# Reshaping a minibinder against a Halarchaeum PadR protein

The starting design is an 84-residue minibinder that lays its β-sheet across the helices and strands of its target, a PadR N-terminal domain-containing transcription regulator from Halarchaeum. All structures and binding effects described here are computed, and none is measured.

Target sequence: MTEPTDAGRGARTTLDESASDKLAHLTAFQRDLLHALDRCGPSKGLTVKRAVGEYYGEEVNHGRLYPNLDALADAGLIAKREVDGRTNEYELTERGRRALRARREWTASGGASA

Starting binder: SEIEEFLKTFLKDGVIAELIKEGPNLIEIKLHPKKFSKEIEEIISDIKDKLSSLGQVIINVEDEEGNYRMMIFDKYGNLIKEFQ

Co-folded model of the target and the binder:
């Protein structure tokens, strides 16, 4: 009887590449937007803009912010909903929260042992 | 809430249906089946048919093995995006 239990087999085969892939193609700015929403919770665009601007120490351009929020929504990582006729609110989806968790685990675990 | 009462009806089918977000124009649900099956597809359809008139409906499904799917339906019940 061999021990081909492959200590990491179950974990690696259970954590699918699509969860990891969801953040791999994002720009740093897009990832920072996800983290801002993770910190702030459901937020209007202006709130996200201010939060990221404080982090960068400079004002975030309106014309850069909203296309990147839309790209994240198109990727299913955040939800965009109309709150009243002219205002949108943004928040992480469960998929977005899952992706952030997977990345945190990836960065914290250090990968394969020895 | 009335949505939570509706979702509890799926316990008889062996599926825990969790309300993640109930807000204006957006409802997000997570379904916890043992495995993906035709029965879960029927539950998804029931949820979207019941709730889409309230706004965008996001339905997440994760089985006990960690297989995952997310669907987004518009307020007319049309599937507009799907992710794994």
């Amino acid at each position: 009887m061999t021990e081909p239990t492959d200590a990491g087999r179950g974990a690696r085969t259970t954590l699918d590449e699509s969860a990891s892939d969801k953040l791999a193609h994002l720009t740093a700015f897009q990832r920072d937007l996800l983290h801002a929403l993770d910190r702030c919770g459901p937020s209007k665009g202006l709130t996200v803009k201010r939060a990221v601007g404080e982090y960068y120490g400079e004002e975030v351009n309106h014309g850069r912010l909203y296309p990147n929020l839309d790209a994240l929504a198109d990727a299913g990582l955040i939800a965009k909903r109309e709150v009243d006729g002219r205002t949108n609110e943004y928040e992480l989806t469960e998929r977005g929260r899952r992706a952030l968790r997977a990345r945190r685990e990836w960065t914290a675990s250090g990968g394969a042992s020895a | 809430s009335e949505i939570e009462e509706f979702l509890k009806t799926f316990l008889k089918d062996g599926v825990i249906a969790e309300l993640i977000k109930e807000g204006p124009n957006l409802i997000e649900i997570k379904l916890h089946p043992k495995k993906f099956s035709k029965e879960i597809e029927e539950i998804i359809s029931d949820i979207k048919d019941k709730l889409s008139s309230l706004g965008q409906v996001i339905i997440n499904v994760e089985d006990e093995e960690g297989n995952y799917r997310m669907m987004i339906f518009d307020k007319y019940g049309n599937l507009i995006k799907e992710f794994q």

At the center, binder Glu28, Lys30 and Glu62 form salt bridges with target Arg97, Glu94 and Arg98, respectively. On one side, binder Tyr68, Met70 and Phe83 gather around target Arg95. On the other, binder Leu26 rests against target Ala79 and Arg81.

Each candidate is compared with the baseline, the best design so far.

## Asn60Lys + Met70Ile

Binder Asn60, in strand 3, lies against target Glu94, while Met70, in strand 4, touches target Gly76 and Arg95. The pair of substitutions is predicted to be strongly deleterious, and no reliable binding pose emerges. Lysine adds length and charge near the target's arginines, and isoleucine branches close to the backbone. Either could disturb the fit.

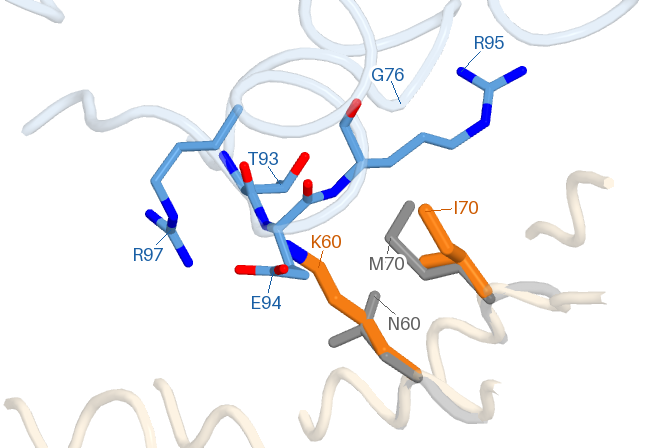
Asn60Lys + Met70Ile on the earlier pose near target Glu94, Gly76 and Arg95, with old side chains gray, new ones orange and target residues blue. Dashes in these pictures mark polar contacts in a single prediction; some don't hold up in repeat predictions, and the text doesn't count them.

## Lys81Met

Binder Lys81, in strand 5, leans on target Asp74. The calculation heavily disfavors methionine here and cannot place the binder with confidence. Methionine has a similar reach but no charge, which suggests that the attraction to aspartate matters.

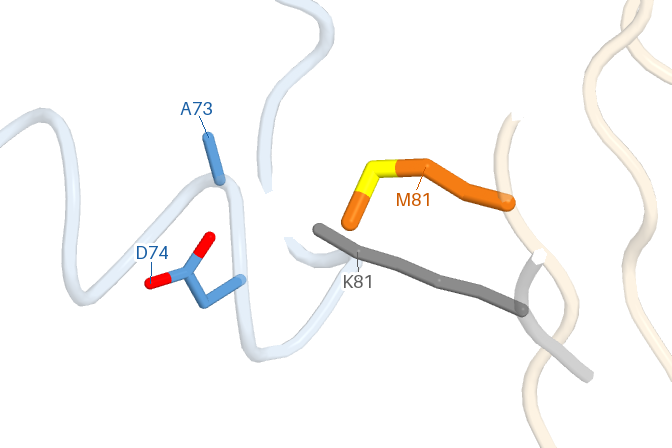
Lys81Met beside target Ala73 and Asp74.

## Glu62Trp

From strand 3, binder Glu62 forms a salt bridge with target Arg98. Tryptophan is predicted to impair binding severely, leaving the pose uncertain. An indole can stack against arginine, but here it probably cannot repay the lost charge pairing, and its bulk may be hard to accommodate.

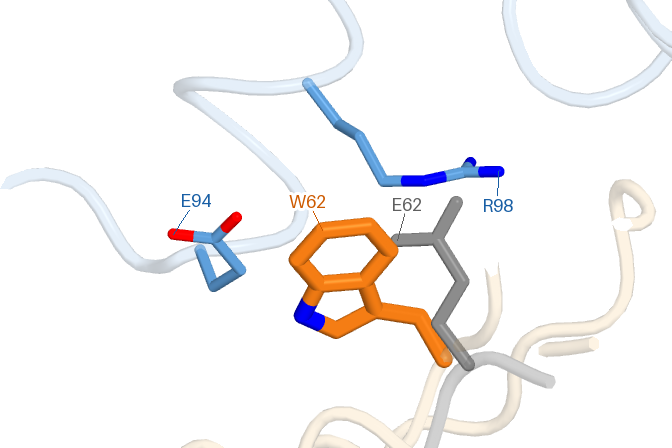
Glu62Trp overlaid on the earlier pose, with target Glu94 and Arg98.

## Glu28Arg

Binder Glu28, in strand 2, touches target Thr93, hydrogen-bonds to the Glu94 backbone and pairs with Arg97. Reversing its charge is strongly disfavored by the calculation, and no dependable complex results. Arginine cannot stand in for a carboxylate as a hydrogen-bond acceptor, and it would likely repel Arg97.

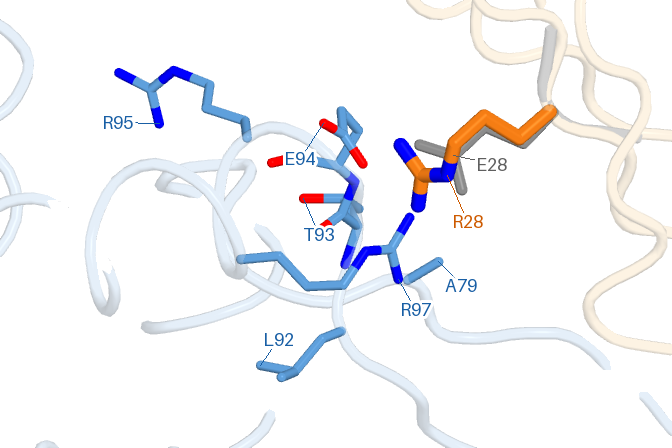
Glu28Arg on the earlier pose, near target Thr93, Glu94 and Arg97.

## Ile58Asn + Glu65Ile

Binder Ile58, in strand 3, only grazes target Ala79 and Thr93, and loop residue Glu65 has no consistent target contact. Together the substitutions are predicted to be highly deleterious, with no trustworthy pose. Such sparse contacts do not explain this. Asparagine may weaken the strand, or isoleucine may suit the loop poorly.

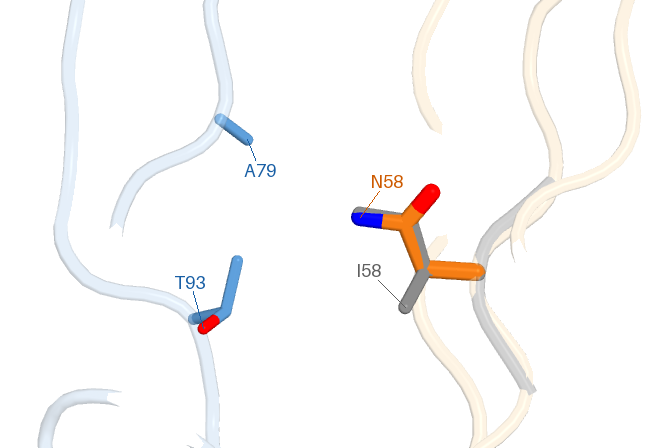
Ile58Asn on the earlier pose, with target Ala79 and Thr93.

## Glu28Trp + Phe83Glu

Binder Glu28 holds target Glu94 and Arg97, while Phe83, in strand 5, covers target Ala75, Gly76 and Arg95. This candidate is predicted to impair binding greatly, and its placement is unresolved. It removes both a polar anchor and an aromatic contact, so their separate costs are unknown.

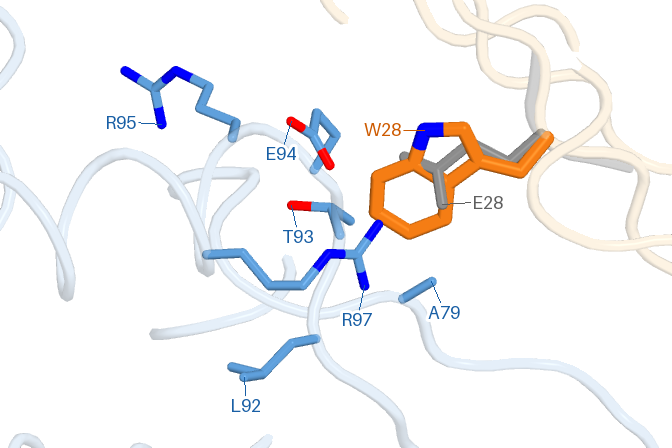
Glu28Trp on the earlier pose, near target Thr93, Glu94 and Arg97.

## Ile80Lys

Binder Ile80 sits in strand 5 without a steady target contact. Lysine is predicted to be beneficial, and it joins the baseline. The new side chain makes no steady contact either, so any explanation is indirect, perhaps a shift in the strand or in local charge. In this baseline, neighboring binder Lys81 forms a salt bridge with target Asp74 and a hydrogen bond to its backbone.

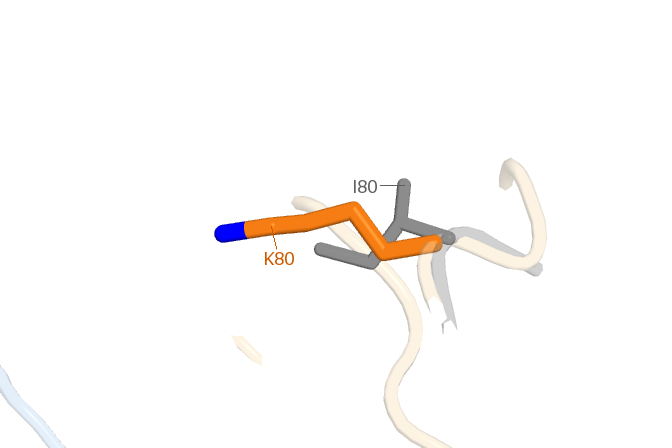
Ile80Lys, with no target residue close enough to be drawn.

## Lys21Ile

Binder Lys21, in strand 1, lies along target Glu91 and forms a salt bridge with it. The calculation disfavors isoleucine. It still touches Glu91 but cannot pair with its charge. Binder Met70 gains contact with target Thr93, while the bond from binder Pro24's backbone to target Arg81 and the bridge from binder Glu28 to target Arg97 disappear. Lysine may therefore help position the wider sheet.

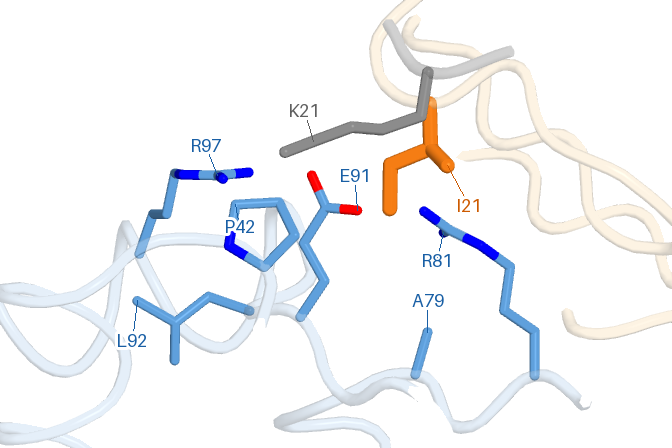
Lys21Ile among target Arg81, Glu91, Leu92 and Arg97.

## Asn60Leu + Phe83Gln

Binder Asn60 meets target Glu94, and Phe83 spans target Ala75, Gly76 and Arg95. The combination is predicted to be strongly deleterious and yields no convincing pose. Both failed candidates lacking Phe83 are consistent with a need for its flat ring, although each carries a second substitution that could be responsible.

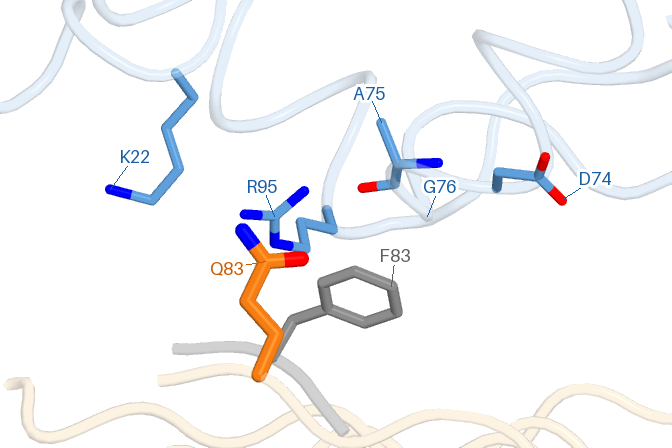
Phe83Gln on the earlier pose, near target Ala75, Gly76 and Arg95.

## Ile72Phe

Binder Ile72, in strand 4, has no lasting contact with the target. Phenylalanine is predicted to impair binding. It gains no steady contact, and binder Lys81 loses its hydrogen bond to the target Asp74 backbone. The larger ring may nudge the adjacent strand.

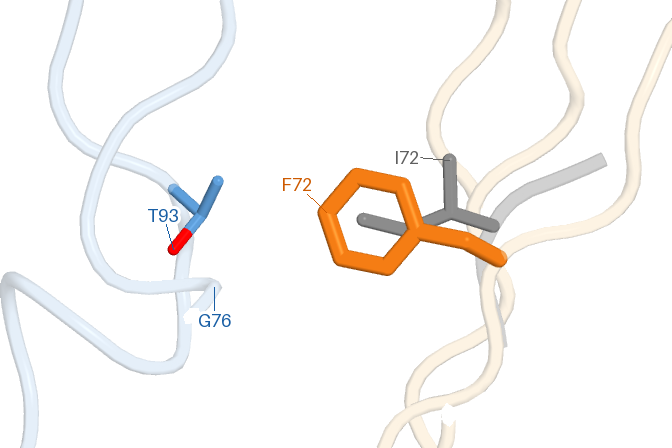
Ile72Phe with target Gly76 and Thr93.

## Lys81Met with Lys80 present

Binder Lys81 now engages target Asp74 through side-chain contact, a salt bridge and a backbone hydrogen bond. Methionine is again disfavored by the calculation, though less drastically than before. It stays against Asp74 but makes neither polar interaction, pointing to lysine's ammonium group as the useful feature.

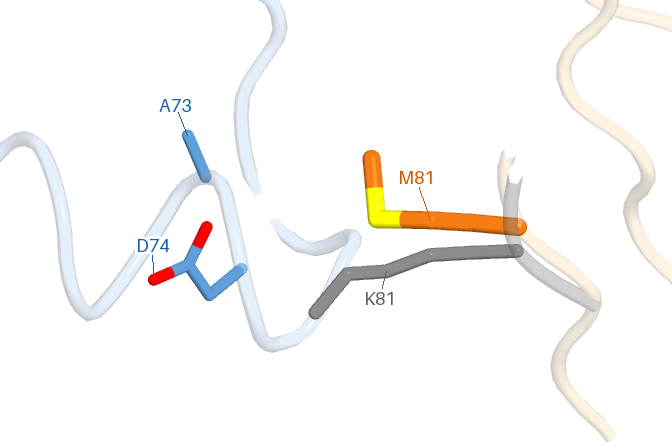
Lys81Met near target Ala73 and Asp74.

## Gly23His + Pro24Glu

Binder Gly23, in strand 1, just brushes target Arg81, and the backbone of loop residue Pro24 hydrogen-bonds to that arginine. The pair is predicted to improve binding and is carried forward.

His23 lies against Arg81 and hydrogen-bonds to target Glu91, while Glu24 preserves the backbone bond. Binder Lys21 also gains a bond to the target Leu92 backbone, and binder Glu28 settles against target Glu94. Histidine offers both a flat face and polar nitrogens, a plausible match for this charged patch, but neither substitution is tested alone.

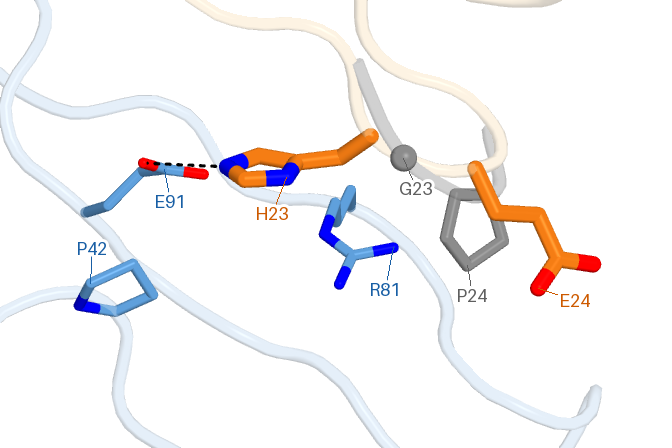
Gly23His + Pro24Glu beside target Pro42, Arg81 and Glu91.

## Ile20Leu + Ile72Phe

Binder Ile20, in strand 1, makes only glancing contact with target Glu94 and Arg97, and Ile72 has no steady partner. The combination is predicted to be neutral, so the baseline stands. Leu20 rests against Glu94, while binder Lys81 trades its backbone hydrogen bond from target Asp74 to Ala73. Since Ile72Phe was disfavored earlier, opposing effects may be cancelling.

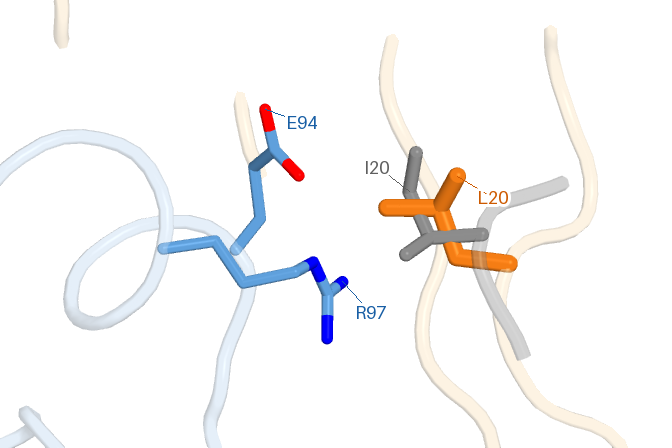
Ile20Leu with target Glu94 and Arg97.

## Met70Ala

Binder Met70 lies against target Gly76 and Arg95. Shortening it to alanine is predicted to leave binding about the same, and the baseline keeps methionine. Ala70 scarcely reaches Arg95, and binder Tyr68 loses its hydrogen bond to that residue's backbone. These contacts appear dispensable here: a residue can sit in an interface without contributing much.

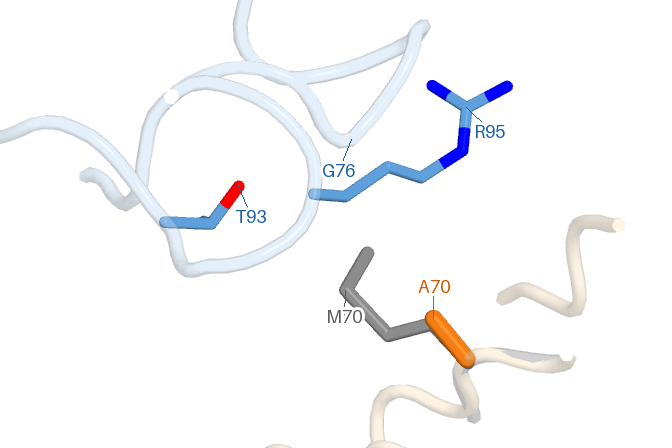
Met70Ala near target Gly76, Thr93 and Arg95.

## Leu11Glu + Lys81Met

Binder Leu11, in helix 1, has no regular target contact, whereas Lys81 is paired with target Asp74. This candidate is predicted to be deleterious. Glu11 finds no partner, Met81 touches Asp74 without polar bonds, and binder Lys30 loses its close packing with target Glu94. The earlier Lys81Met results could account for this, leaving the effect of Leu11Glu unknown.

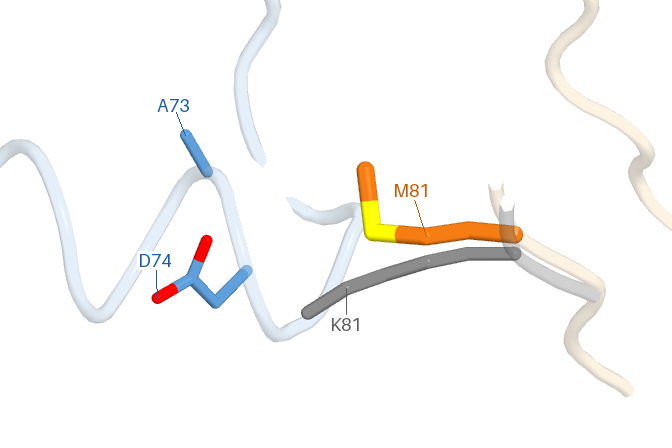
Lys81Met alongside target Ala73 and Asp74.

## Ile20Leu

Binder Ile20, at the fringe of target Glu94 and Arg97, is now replaced on its own. The calculation favors leucine, which enters the baseline. Leu20 packs against Glu94, while binder Glu28 gives up its own packing there. Leucine branches farther from the backbone and probably reaches the glutamate's methylene groups more easily. The result also supports the idea that Ile72Phe masked this gain.

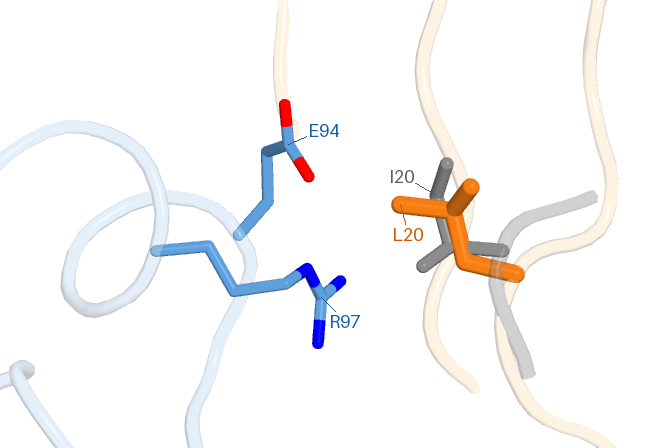
Ile20Leu next to target Glu94 and Arg97.

## Ile29Val

Binder Ile29 lies in strand 2, between two salt-bridging residues, with no steady target contact of its own. Valine is predicted to be neutral and is not adopted. It likewise stays out of the interface, and as another β-branched hydrophobic residue it probably supports the strand equally well.

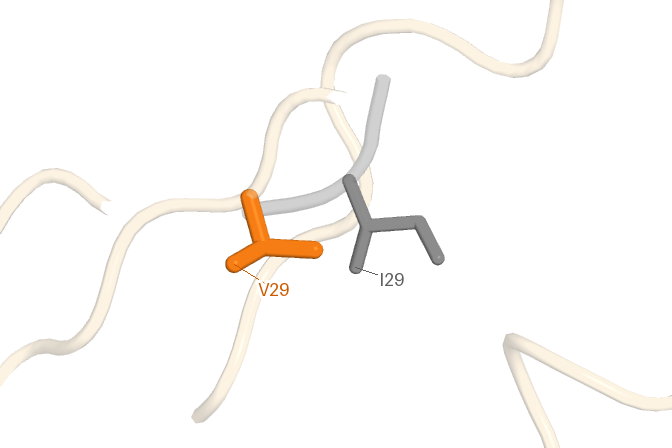
Ile29Val, with no target residue near enough to show.

## Leu20Tyr + Met70Leu

Binder Leu20 contacts target Glu94, and Met70 contacts target Gly76 and Arg95. The pair is predicted to impair binding severely, with no credible pose. Tyrosine may be too large for position 20. Alternatively, position 70 may tolerate trimming to alanine yet resist branched side chains, though neither leucine nor isoleucine is tested there alone.

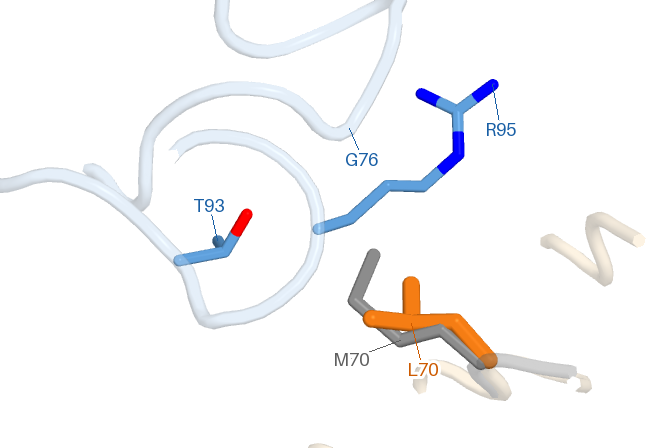
Met70Leu on the earlier pose, with target Gly76, Thr93 and Arg95.

## Asn60Phe

Binder Asn60 makes a modest contact with target Glu94. Phenylalanine is disfavored by the calculation, even though its ring reaches target Glu94, Arg95 and Arg98 and binder Leu26, Tyr68 and Met70 gain contacts too. Meanwhile, binder Lys21 loses its packing against target Glu91 and its bond to the Leu92 backbone. The ring may shift the sheet, enlarging one contact area at another's expense.

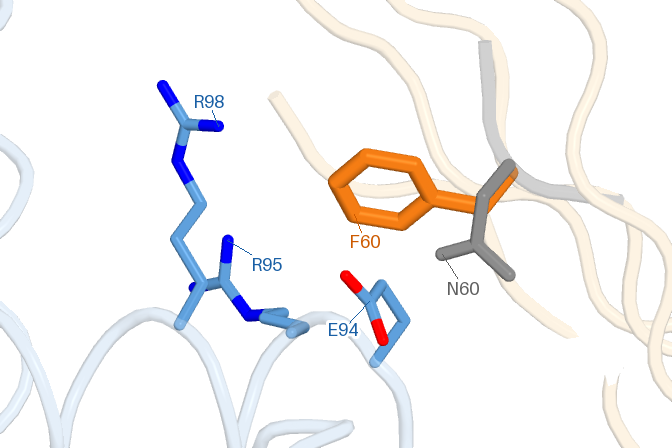
Asn60Phe facing target Glu94, Arg95 and Arg98.

## The resulting design

The best design carries Ile20Leu + Gly23His + Pro24Glu + Ile80Lys. It is strongly favored over the starting design by the calculation, and its interface is predicted with confidence.

Final binder: SEIEEFLKTFLKDGVIAELLKEHENLIEIKLHPKKFSKEIEEIISDIKDKLSSLGQVIINVEDEEGNYRMMIFDKYGNLKKEFQ

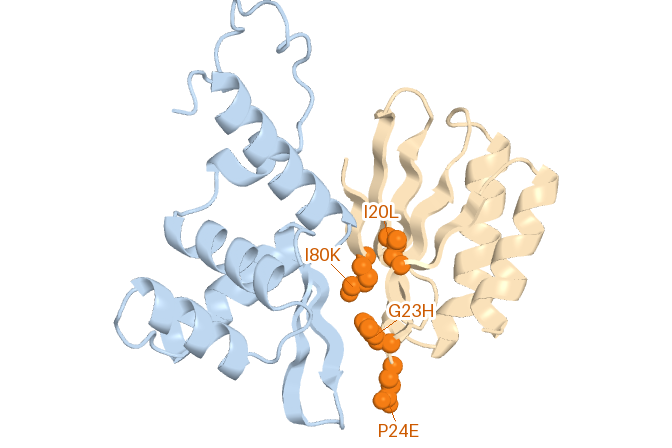
The final complex, with the target pale blue, the binder pale orange and the substituted side chains as orange spheres.

## What this target wants from a binder

The predictions favor a sheet whose charges complement the target's. Binder positions 28 and 62 want acidic side chains facing target Arg97 and Arg98, and positions 21 and 81 want lysines facing target Glu91 and Asp74. Binder Lys30 adds a bridge to target Glu94, though it is never varied.

Around these anchors, the predictions favor closely fitted side chains: leucine at binder position 20 against target Glu94, the His23 and Glu24 pair by target Arg81, and a small polar residue such as asparagine at position 60. Binder Tyr68 and Phe83 provide aromatic cover for target Arg95 and seem worth keeping, although their individual contributions are not isolated. Position 70 tolerates alanine, and Lys80 is favored without a steady target contact.

The changes to avoid, by these predictions, are reversing or removing the paired charges and placing bulky rings at binder positions 60, 62 or 72. Added contact is most promising when it leaves the existing salt bridges and backbone hydrogen bonds in place.